Mutational analysis of a minibinder against 4-carboxymuconolactone decarboxylase

A phenylalanine, set beside an arginine and flanked by an alanine-rich helix, marked the binding site on the target, 4-carboxymuconolactone decarboxylase from Actinomycetota. All structures and binding outcomes described here were predicted by computation, and none was measured.

Target sequence: MDGPVMRLPPLDESDLSEEQEALRRSVVGTRTGLGEDVWQRGPFGVWQHAAGVGQPSCDLGAAVRFGTQIPGDLREAAICTVGAFYKSKFEFAAHKAIGIAEGLSSAALDRLAKGESPGWTEGLDAVHRYTISLLEQHMVTEELHSEIVALLGHRGAVELVTTIGYYSLISLTLNAFDVQLPTDMTDPWPMR

Starting binder, 82 residues: MSKDDKDLIKKVKRLTKYLAGKDASQVALAAESPETSFLAKYGPPSKEAIKEIYKILKKAIKENPAIKLIKKAFEKEIKKAQ

A model of the two together, with the target as the first chain:
Amino acid sequence: MDGPVMRLPPLDESDLSEEQEALRRSVVGTRTGLGEDVWQRGPFGVWQHAAGVGQPSCDLGAAVRFGTQIPGDLREAAICTVGAFYKSKFEFAAHKAIGIAEGLSSAALDRLAKGESPGWTEGLDAVHRYTISLLEQHMVTEELHSEIVALLGHRGAVELVTTIGYYSLISLTLNAFDVQLPTDMTDPWPMR
Amino acid sequence: MSKDDKDLIKKVKRLTKYLAGKDASQVALAAESPETSFLAKYGPPSKEAIKEIYKILKKAIKENPAIKLIKKAFEKEIKKAQ
Repeated sequence: MDGPVMRLPPLDESDLSEEQEALRRSVVGTRTGLGEDVWQRGPFGVWQHAAGVGQPSCDLGAAVRFGTQIPGDLREAAICTVGAFYKSKFEFAAHKAIGIAEGLSSAALDRLAKGESPGWTEGLDAVHRYTISLLEQHMVTEELHSEIVALLGHRGAVELVTTIGYYSLISLTLNAFDVQLPTDMTDPWPMR
Repeated sequence: MSKDDKDLIKKVKRLTKYLAGKDASQVALAAESPETSFLAKYGPPSKEAIKEIYKILKKAIKENPAIKLIKKAFEKEIKKAQ
């Protein structure tokens, strides 16, 4: 074991407060069947230290992941763009795999991680430009807004913005607490 | 077989093809992501689609045994849909 998994002390299940235990059960109950320690990893591990904000953060995550109508490839394009913008190694690695399952090119995502154009067209290009505009320019033009409304409708535009905001929260959380990748995975941004 | 079933099968093929050459930690990270919850967007797949997905997973596991984690995640999703 090289160093701490994150910039927070480890928590023992036996020492959890009532609120922390409720969050742990919530996280474990919604996971897809990997190790029982999922509540200690990634952003969930961070949120265990502050269950009062952790539970609403998990709830918003569920709404973003399962309660939106955004096409999966467009959603993953936005999420990977956020991850690359913040250089969030944990988030980007997870969502690259999901993005490929949704039909995104591995090569396009690799370019995105390098700060290069992913080479996307049509809806993928519009979503990428929209996401970058919010993150870098802190606004979108009327024209770009209209492109997204034409593509996704008003509901989809709101869902997209909420998705971008949520994964920005995730990226900041992972970066602030230095959540580590497994040692056998390559960090795309080692000088960060 | 429905359009949703065909889309799900396609996504499983893409994911397992990508993961076939990846280390166990990378496969585990993908399997842990709630967004690999393919069923959340499609509803329960048909028996035919489940059979086809198991064929894909069994072949992929021969190439990379860590893909058992994806199969385990899929089985958990199937149980939740029932």

In the starting model, binder helix 1 lay along target residues Lys96 to Gly103, helix 2 reached the target loop bearing Asp184 and Met185, and the following loop and helix 3 met target Arg65 and Phe66. A script chose the mutations, all in the binder. Each variant was compared with its parent, the best design up to that point.

1. Ser33Tyr and Pro34Ile changed the end of helix 2 and the adjoining loop. The serine had only grazed target Ile98, while the proline had rested against target Arg65 and Phe66. The pair was predicted to boost binding and was carried forward. Binder Tyr33 lay against target Ala94, His95 and Ile98, whereas Ile34 made no lasting contact. Binder Glu35 withdrew from target His95 and Ile98, and binder Thr36 reached target Arg65 and Phe66. The aromatic ring probably filled space that serine could not, although neither mutation was tested alone.

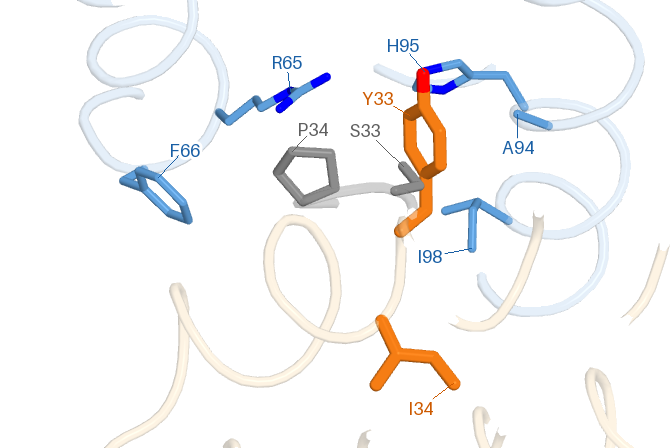
Ser33Tyr and Pro34Ile, with old side chains in gray, new ones in orange, and target Arg65, Phe66, Ala94, His95 and Ile98 in blue. Only one of the repeated predictions is pictured each time, with dashes for its possible hydrogen bonds; a bond that most other predictions lack is treated as absent in the text.

2. Arg14Leu in helix 1 was combined with Lys41Gln in helix 3. The arginine had touched target Ile100, Ala101 and Gly103 and hydrogen-bonded to the Ala101 backbone; the lysine had scarcely reached the target. The calculation disfavored this variant. Leucine retained only the Ala101 contact, and glutamine remained peripheral, suggesting that the cost lay in losing arginine's reach and hydrogen bond.

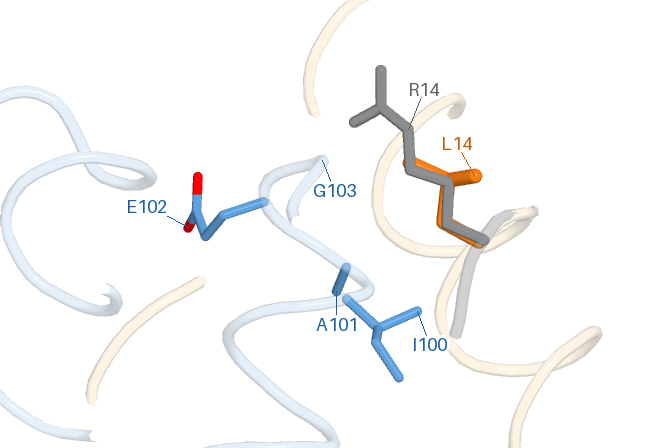
Arg14Leu beside target Ile100, Ala101, Glu102 and Gly103.

3. Ala30Glu and Glu32Arg altered helix 2, where the alanine had brushed target Ala97 and Ile98, and the glutamate had touched target Leu34 and formed a salt bridge with target Arg41. The result was computed to be strongly unfavorable. Binder Arg32 now placed its positive charge beside target Arg41, and binder Glu30 pressed against target Ala97. Charge repulsion and a carboxylate on a nonpolar surface could both have contributed.

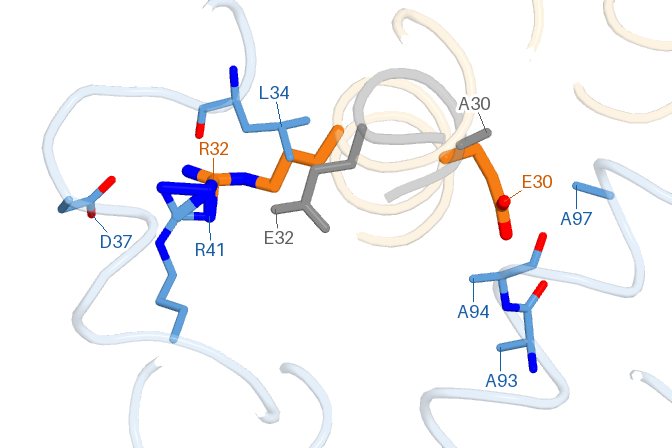
Glu32Arg and Ala30Glu with target residues including Leu34, Arg41 and Ala97.

4. Arg14Val and Tyr33Val replaced the arginine bonded to target Ala101 and the tyrosine covering target Ala94, His95 and Ile98. Together they were predicted to diminish binding sharply. Binder Val14 touched target Ile100 and Ala101 without a hydrogen bond, and binder Val33 reached only target Ile98. Valine was plausibly too short at either position.

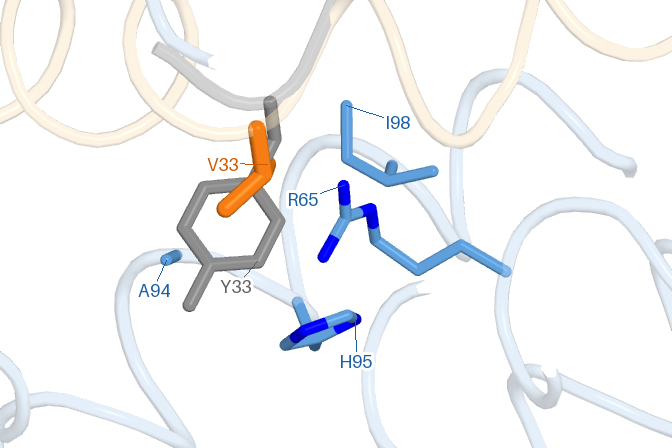
Tyr33Val with target Arg65, Ala94, His95 and Ile98.

5. Gln26Leu changed a helix 2 residue that had leaned on target Met185, and Glu35Asp shortened a loop residue that had skimmed target Thr32 and Phe66. Favored by the calculation, this variant became the parent. Binder Leu26 contacted both Ala93 and Met185 of the target, while binder Asp35 formed a salt bridge with target Arg65 and touched Phe66. Leucine may have suited its nonpolar neighbors better, and the shorter acid may have positioned its charge better, but their contributions were not separated.

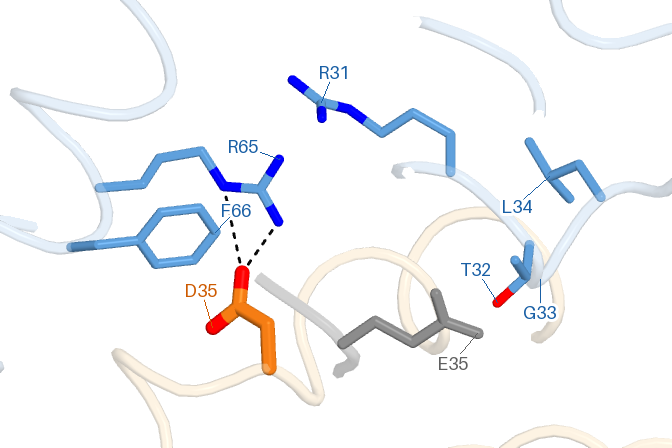
Glu35Asp with target Arg65, Phe66 and residues Arg31 to Leu34.

6. Arg14Val was paired with Leu29Lys, replacing the arginine at target Ala101 and a helix 2 leucine that had sat against target Ala94. The calculation strongly disfavored the combination. Valine again lacked the backbone hydrogen bond and the contact with target Gly103. Binder Lys29 touched target Phe90 and Ala94 and formed a salt bridge with Glu91, which apparently could not offset the loss of arginine, the cost of partly burying a charge, or both.

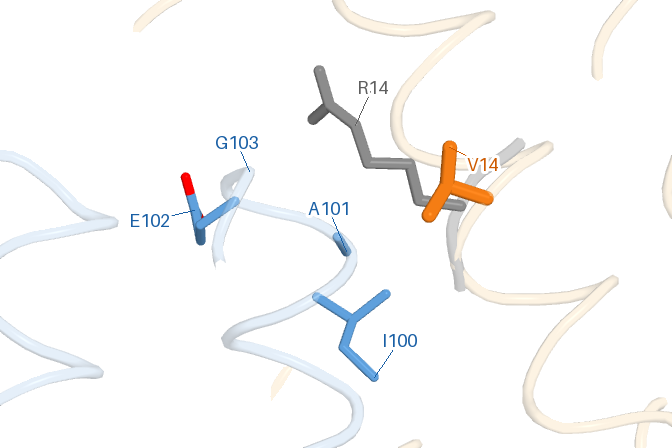
Arg14Val beside target Ile100 to Gly103.

7. Thr36Leu replaced a helix 3 residue lying against target Phe66, and Glu63Lys reversed a helix 4 charge that had no stable contact with the target. These mutations were computed to be unfavorable. The leucine still touched Phe66 and the lysine stayed clear of the interface, so the contacts did not explain the result.

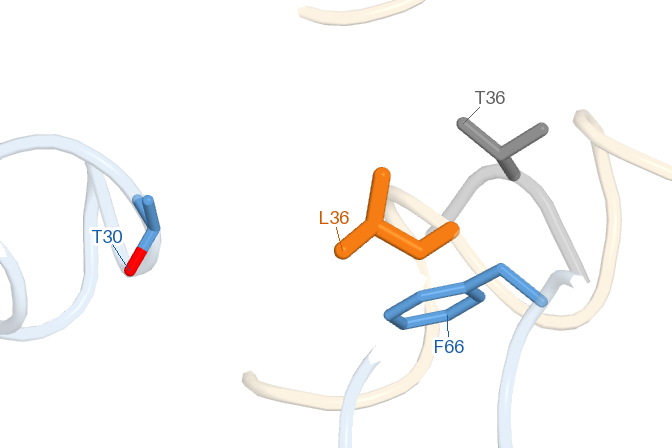
Thr36Leu with target Thr30 and Phe66.

8. Arg14Phe and Tyr33Leu replaced the residues facing target Ile100, Ala101 and Gly103 and target Ala94, His95 and Ile98, respectively. Binding was predicted to diminish greatly. Both new side chains kept those neighbors, but the hydrogen bond to Ala101 disappeared, and binder Leu29 lost contact with target Ala94. Touching the same residues was apparently no substitute for arginine's hydrogen bond, tyrosine's broad ring, or both.

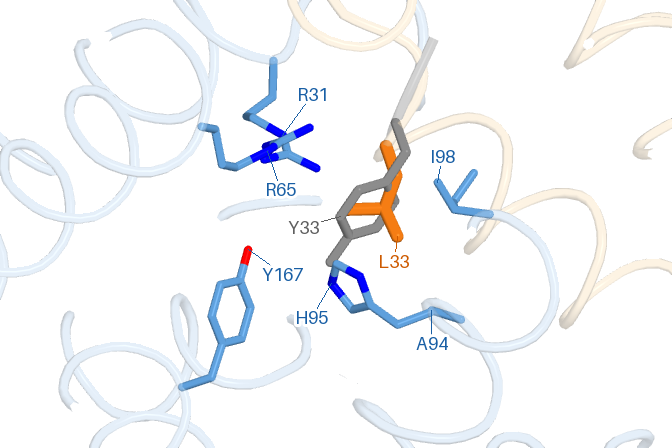
Tyr33Leu with target residues including Ala94, His95, Ile98 and Tyr167.

9. Asp23Gly was introduced with Glu63Lys, which lay outside the interface. The aspartate, in the loop before helix 2, had touched target Asp184 and Met185, bringing two negative charges together. Predicted binding was essentially unchanged, and the parent was retained. Glycine hardly touched Asp184, but binder Ala24 gained a backbone hydrogen bond to it. That bond and the relief of repulsion may have been balanced by lost packing, including that of binder Tyr33 on target Ala94.

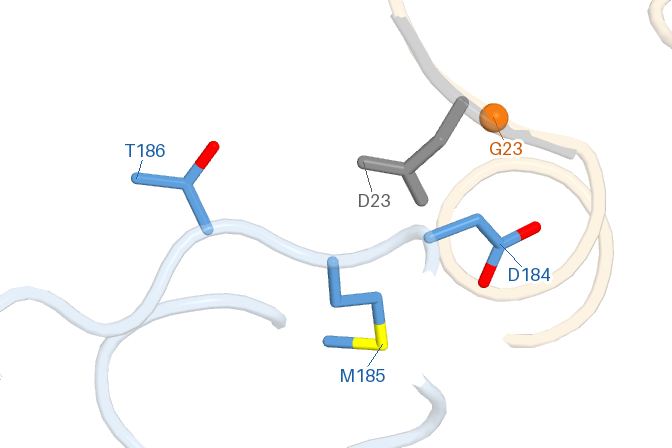
Asp23Gly beside target Asp184, Met185 and Thr186.

10. Asp23Gly and Thr36Leu together replaced the aspartate near target Asp184 and the threonine on target Phe66. The calculation was about neutral, and neither mutation was kept. Binder Ala24 again bonded to target Asp184, binder Tyr33 again lost target Ala94, and the leucine stayed on Phe66. Glycine thus appeared tolerable at position 23 with either partner.

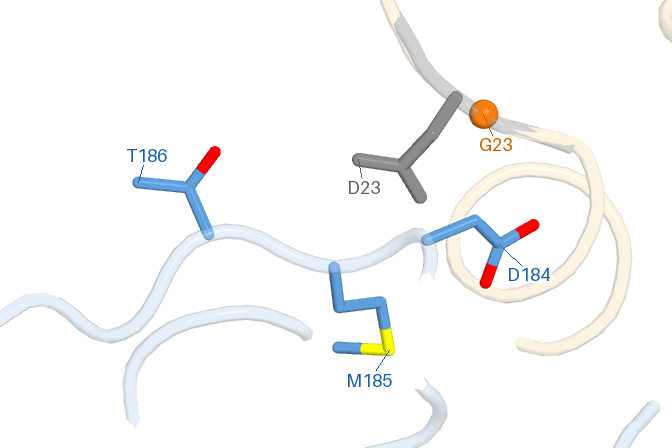
Asp23Gly with target residues Asp184 to Thr186.

11. Lys11Ile replaced a helix 1 lysine that had touched target Ala101 and formed a salt bridge with Glu102. Ser25Phe replaced a helix 2 serine that had nestled against target Pro182 and Met185, hydrogen-bonding to Asp184 through backbone and side chain. This variant was heavily disfavored by the calculation. The binder shifted, its Phe25 lying against target Leu34, Val38, Arg41 and Phe90. The Glu102 salt bridge was gone, as was the bond from binder Arg14 to target Ala101. The ring probably could not fit where serine had been.

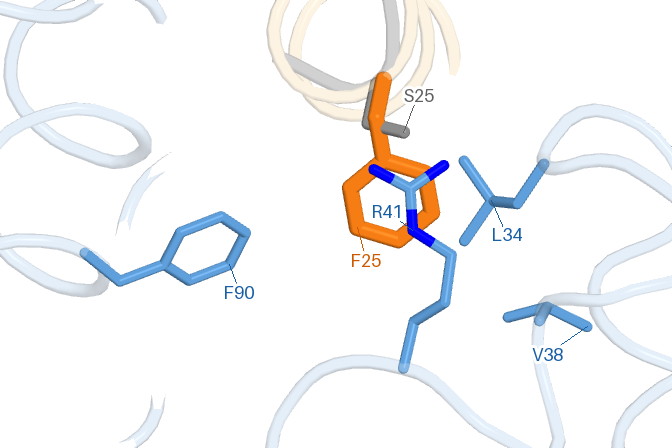
Ser25Phe with target Leu34, Val38, Arg41 and Phe90, the parent superimposed on the variant's pose.

12. Leu19Tyr and Asp23Tyr replaced a helix 1 leucine in marginal contact with target Ala97 and the aspartate beside target Asp184 and Met185. The pair was computed to be highly unfavorable. The binder could not be placed reliably, so no new contacts could be assigned, and crowding by the rings remained conjecture.

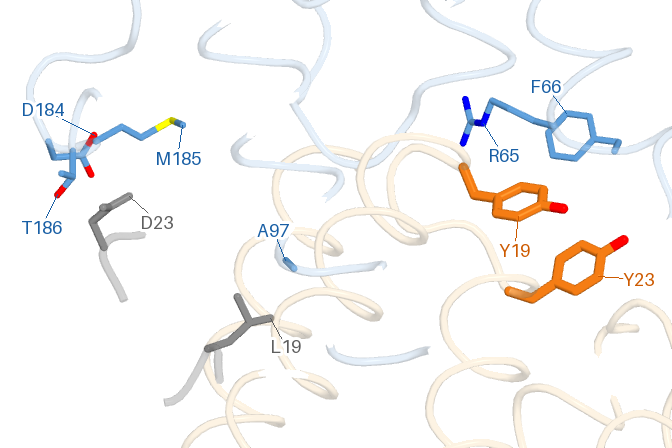
Asp23Tyr and Leu19Tyr superimposed on the parent's pose, with target residues including Ala97, Asp184 and Met185.

13. Ser25Glu and Glu32Phe changed the serine bonded to target Asp184 and the glutamate that had touched target Leu34 and made a backbone hydrogen bond with Arg65. They were predicted to diminish binding. In a shifted pose, binder Glu25 retained only target Met185, binder Phe32 touched target Leu34 and Phe44, and binder Asp35 lost its salt bridge. A longer, acidic side chain was probably a poor partner for target Asp184, though the phenylalanine may also have mattered.

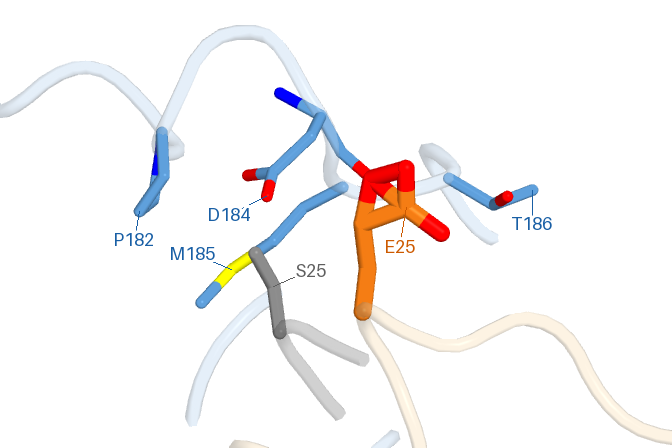
Ser25Glu with target Pro182, Asp184, Met185 and Thr186.

14. Arg14Trp and Ser25His replaced the hydrogen-bond partners of target Ala101 and Asp184, respectively. The calculation disfavored them by a wide margin. The binder moved, leaving the tryptophan on target Ile100 alone, while the histidine bonded to target Arg41 and touched Phe90. Binder Lys11 also lost its salt bridge. The original hydrogen bonds may have helped to hold the binder in register.

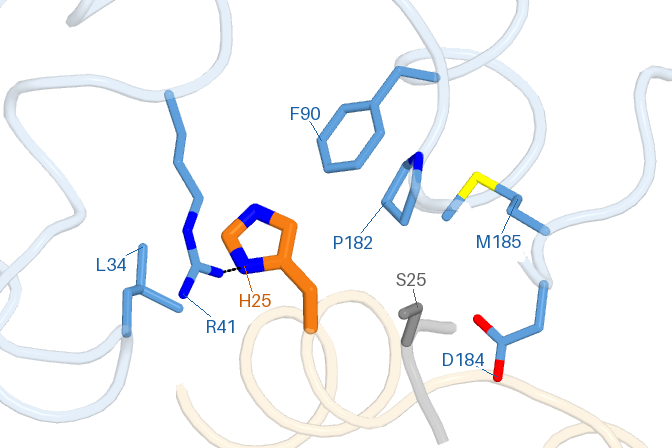
Ser25His with target residues including Arg41, Phe90 and Asp184.

15. Arg14Tyr and Asp23Trp put aromatic rings in place of the arginine at target Ala101 and the aspartate at target Asp184 and Met185. Binding was predicted to diminish markedly. No dependable model of the complex emerged, leaving the structural cause unresolved.

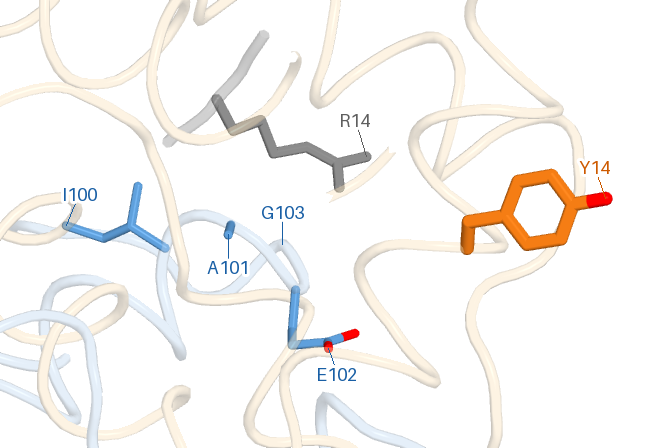
Arg14Tyr superimposed on the parent's pose, beside target Ile100 to Gly103.

The best design overall was variant 5, carrying Gln26Leu, Ser33Tyr, Pro34Ile and Glu35Asp. The calculation strongly favored it over the starting binder, and its interface was predicted with confidence.

Final sequence: MSKDDKDLIKKVKRLTKYLAGKDASLVALAAEYIDTSFLAKYGPPSKEAIKEIYKILKKAIKENPAIKLIKKAFEKEIKKAQ

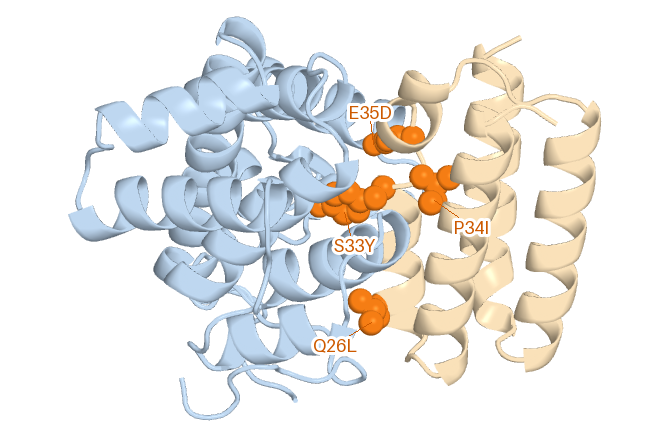
The final complex, with the target in pale blue, the binder in pale orange, and side chains differing from the start as orange spheres.

Against this target, the predictions favored nonpolar packing bordered by specific polar contacts. The gains came with an aromatic ring at binder position 33 over target Ala94, His95 and Ile98, a leucine at 26 against target Ala93 and Met185, and a short acid at 35 beside target Arg65. Binder Leu15, Tyr18 and Leu29 covered more of the alanine-rich helix, while binder Thr36 and Ser37 met target Phe66. The predictions also favored keeping arginine at 14 for the target Ala101 backbone, a small hydrogen-bonding serine at 25 for target Asp184, lysine at 11 for target Glu102, and glutamate at 32. They disfavored variants with aliphatic or aromatic residues at 14, larger residues at 25, smaller aliphatic residues at 33, positive charge at 29 or 32, or bulky rings at 23. Because mutations were always made in pairs, each of these preferences remained an inference.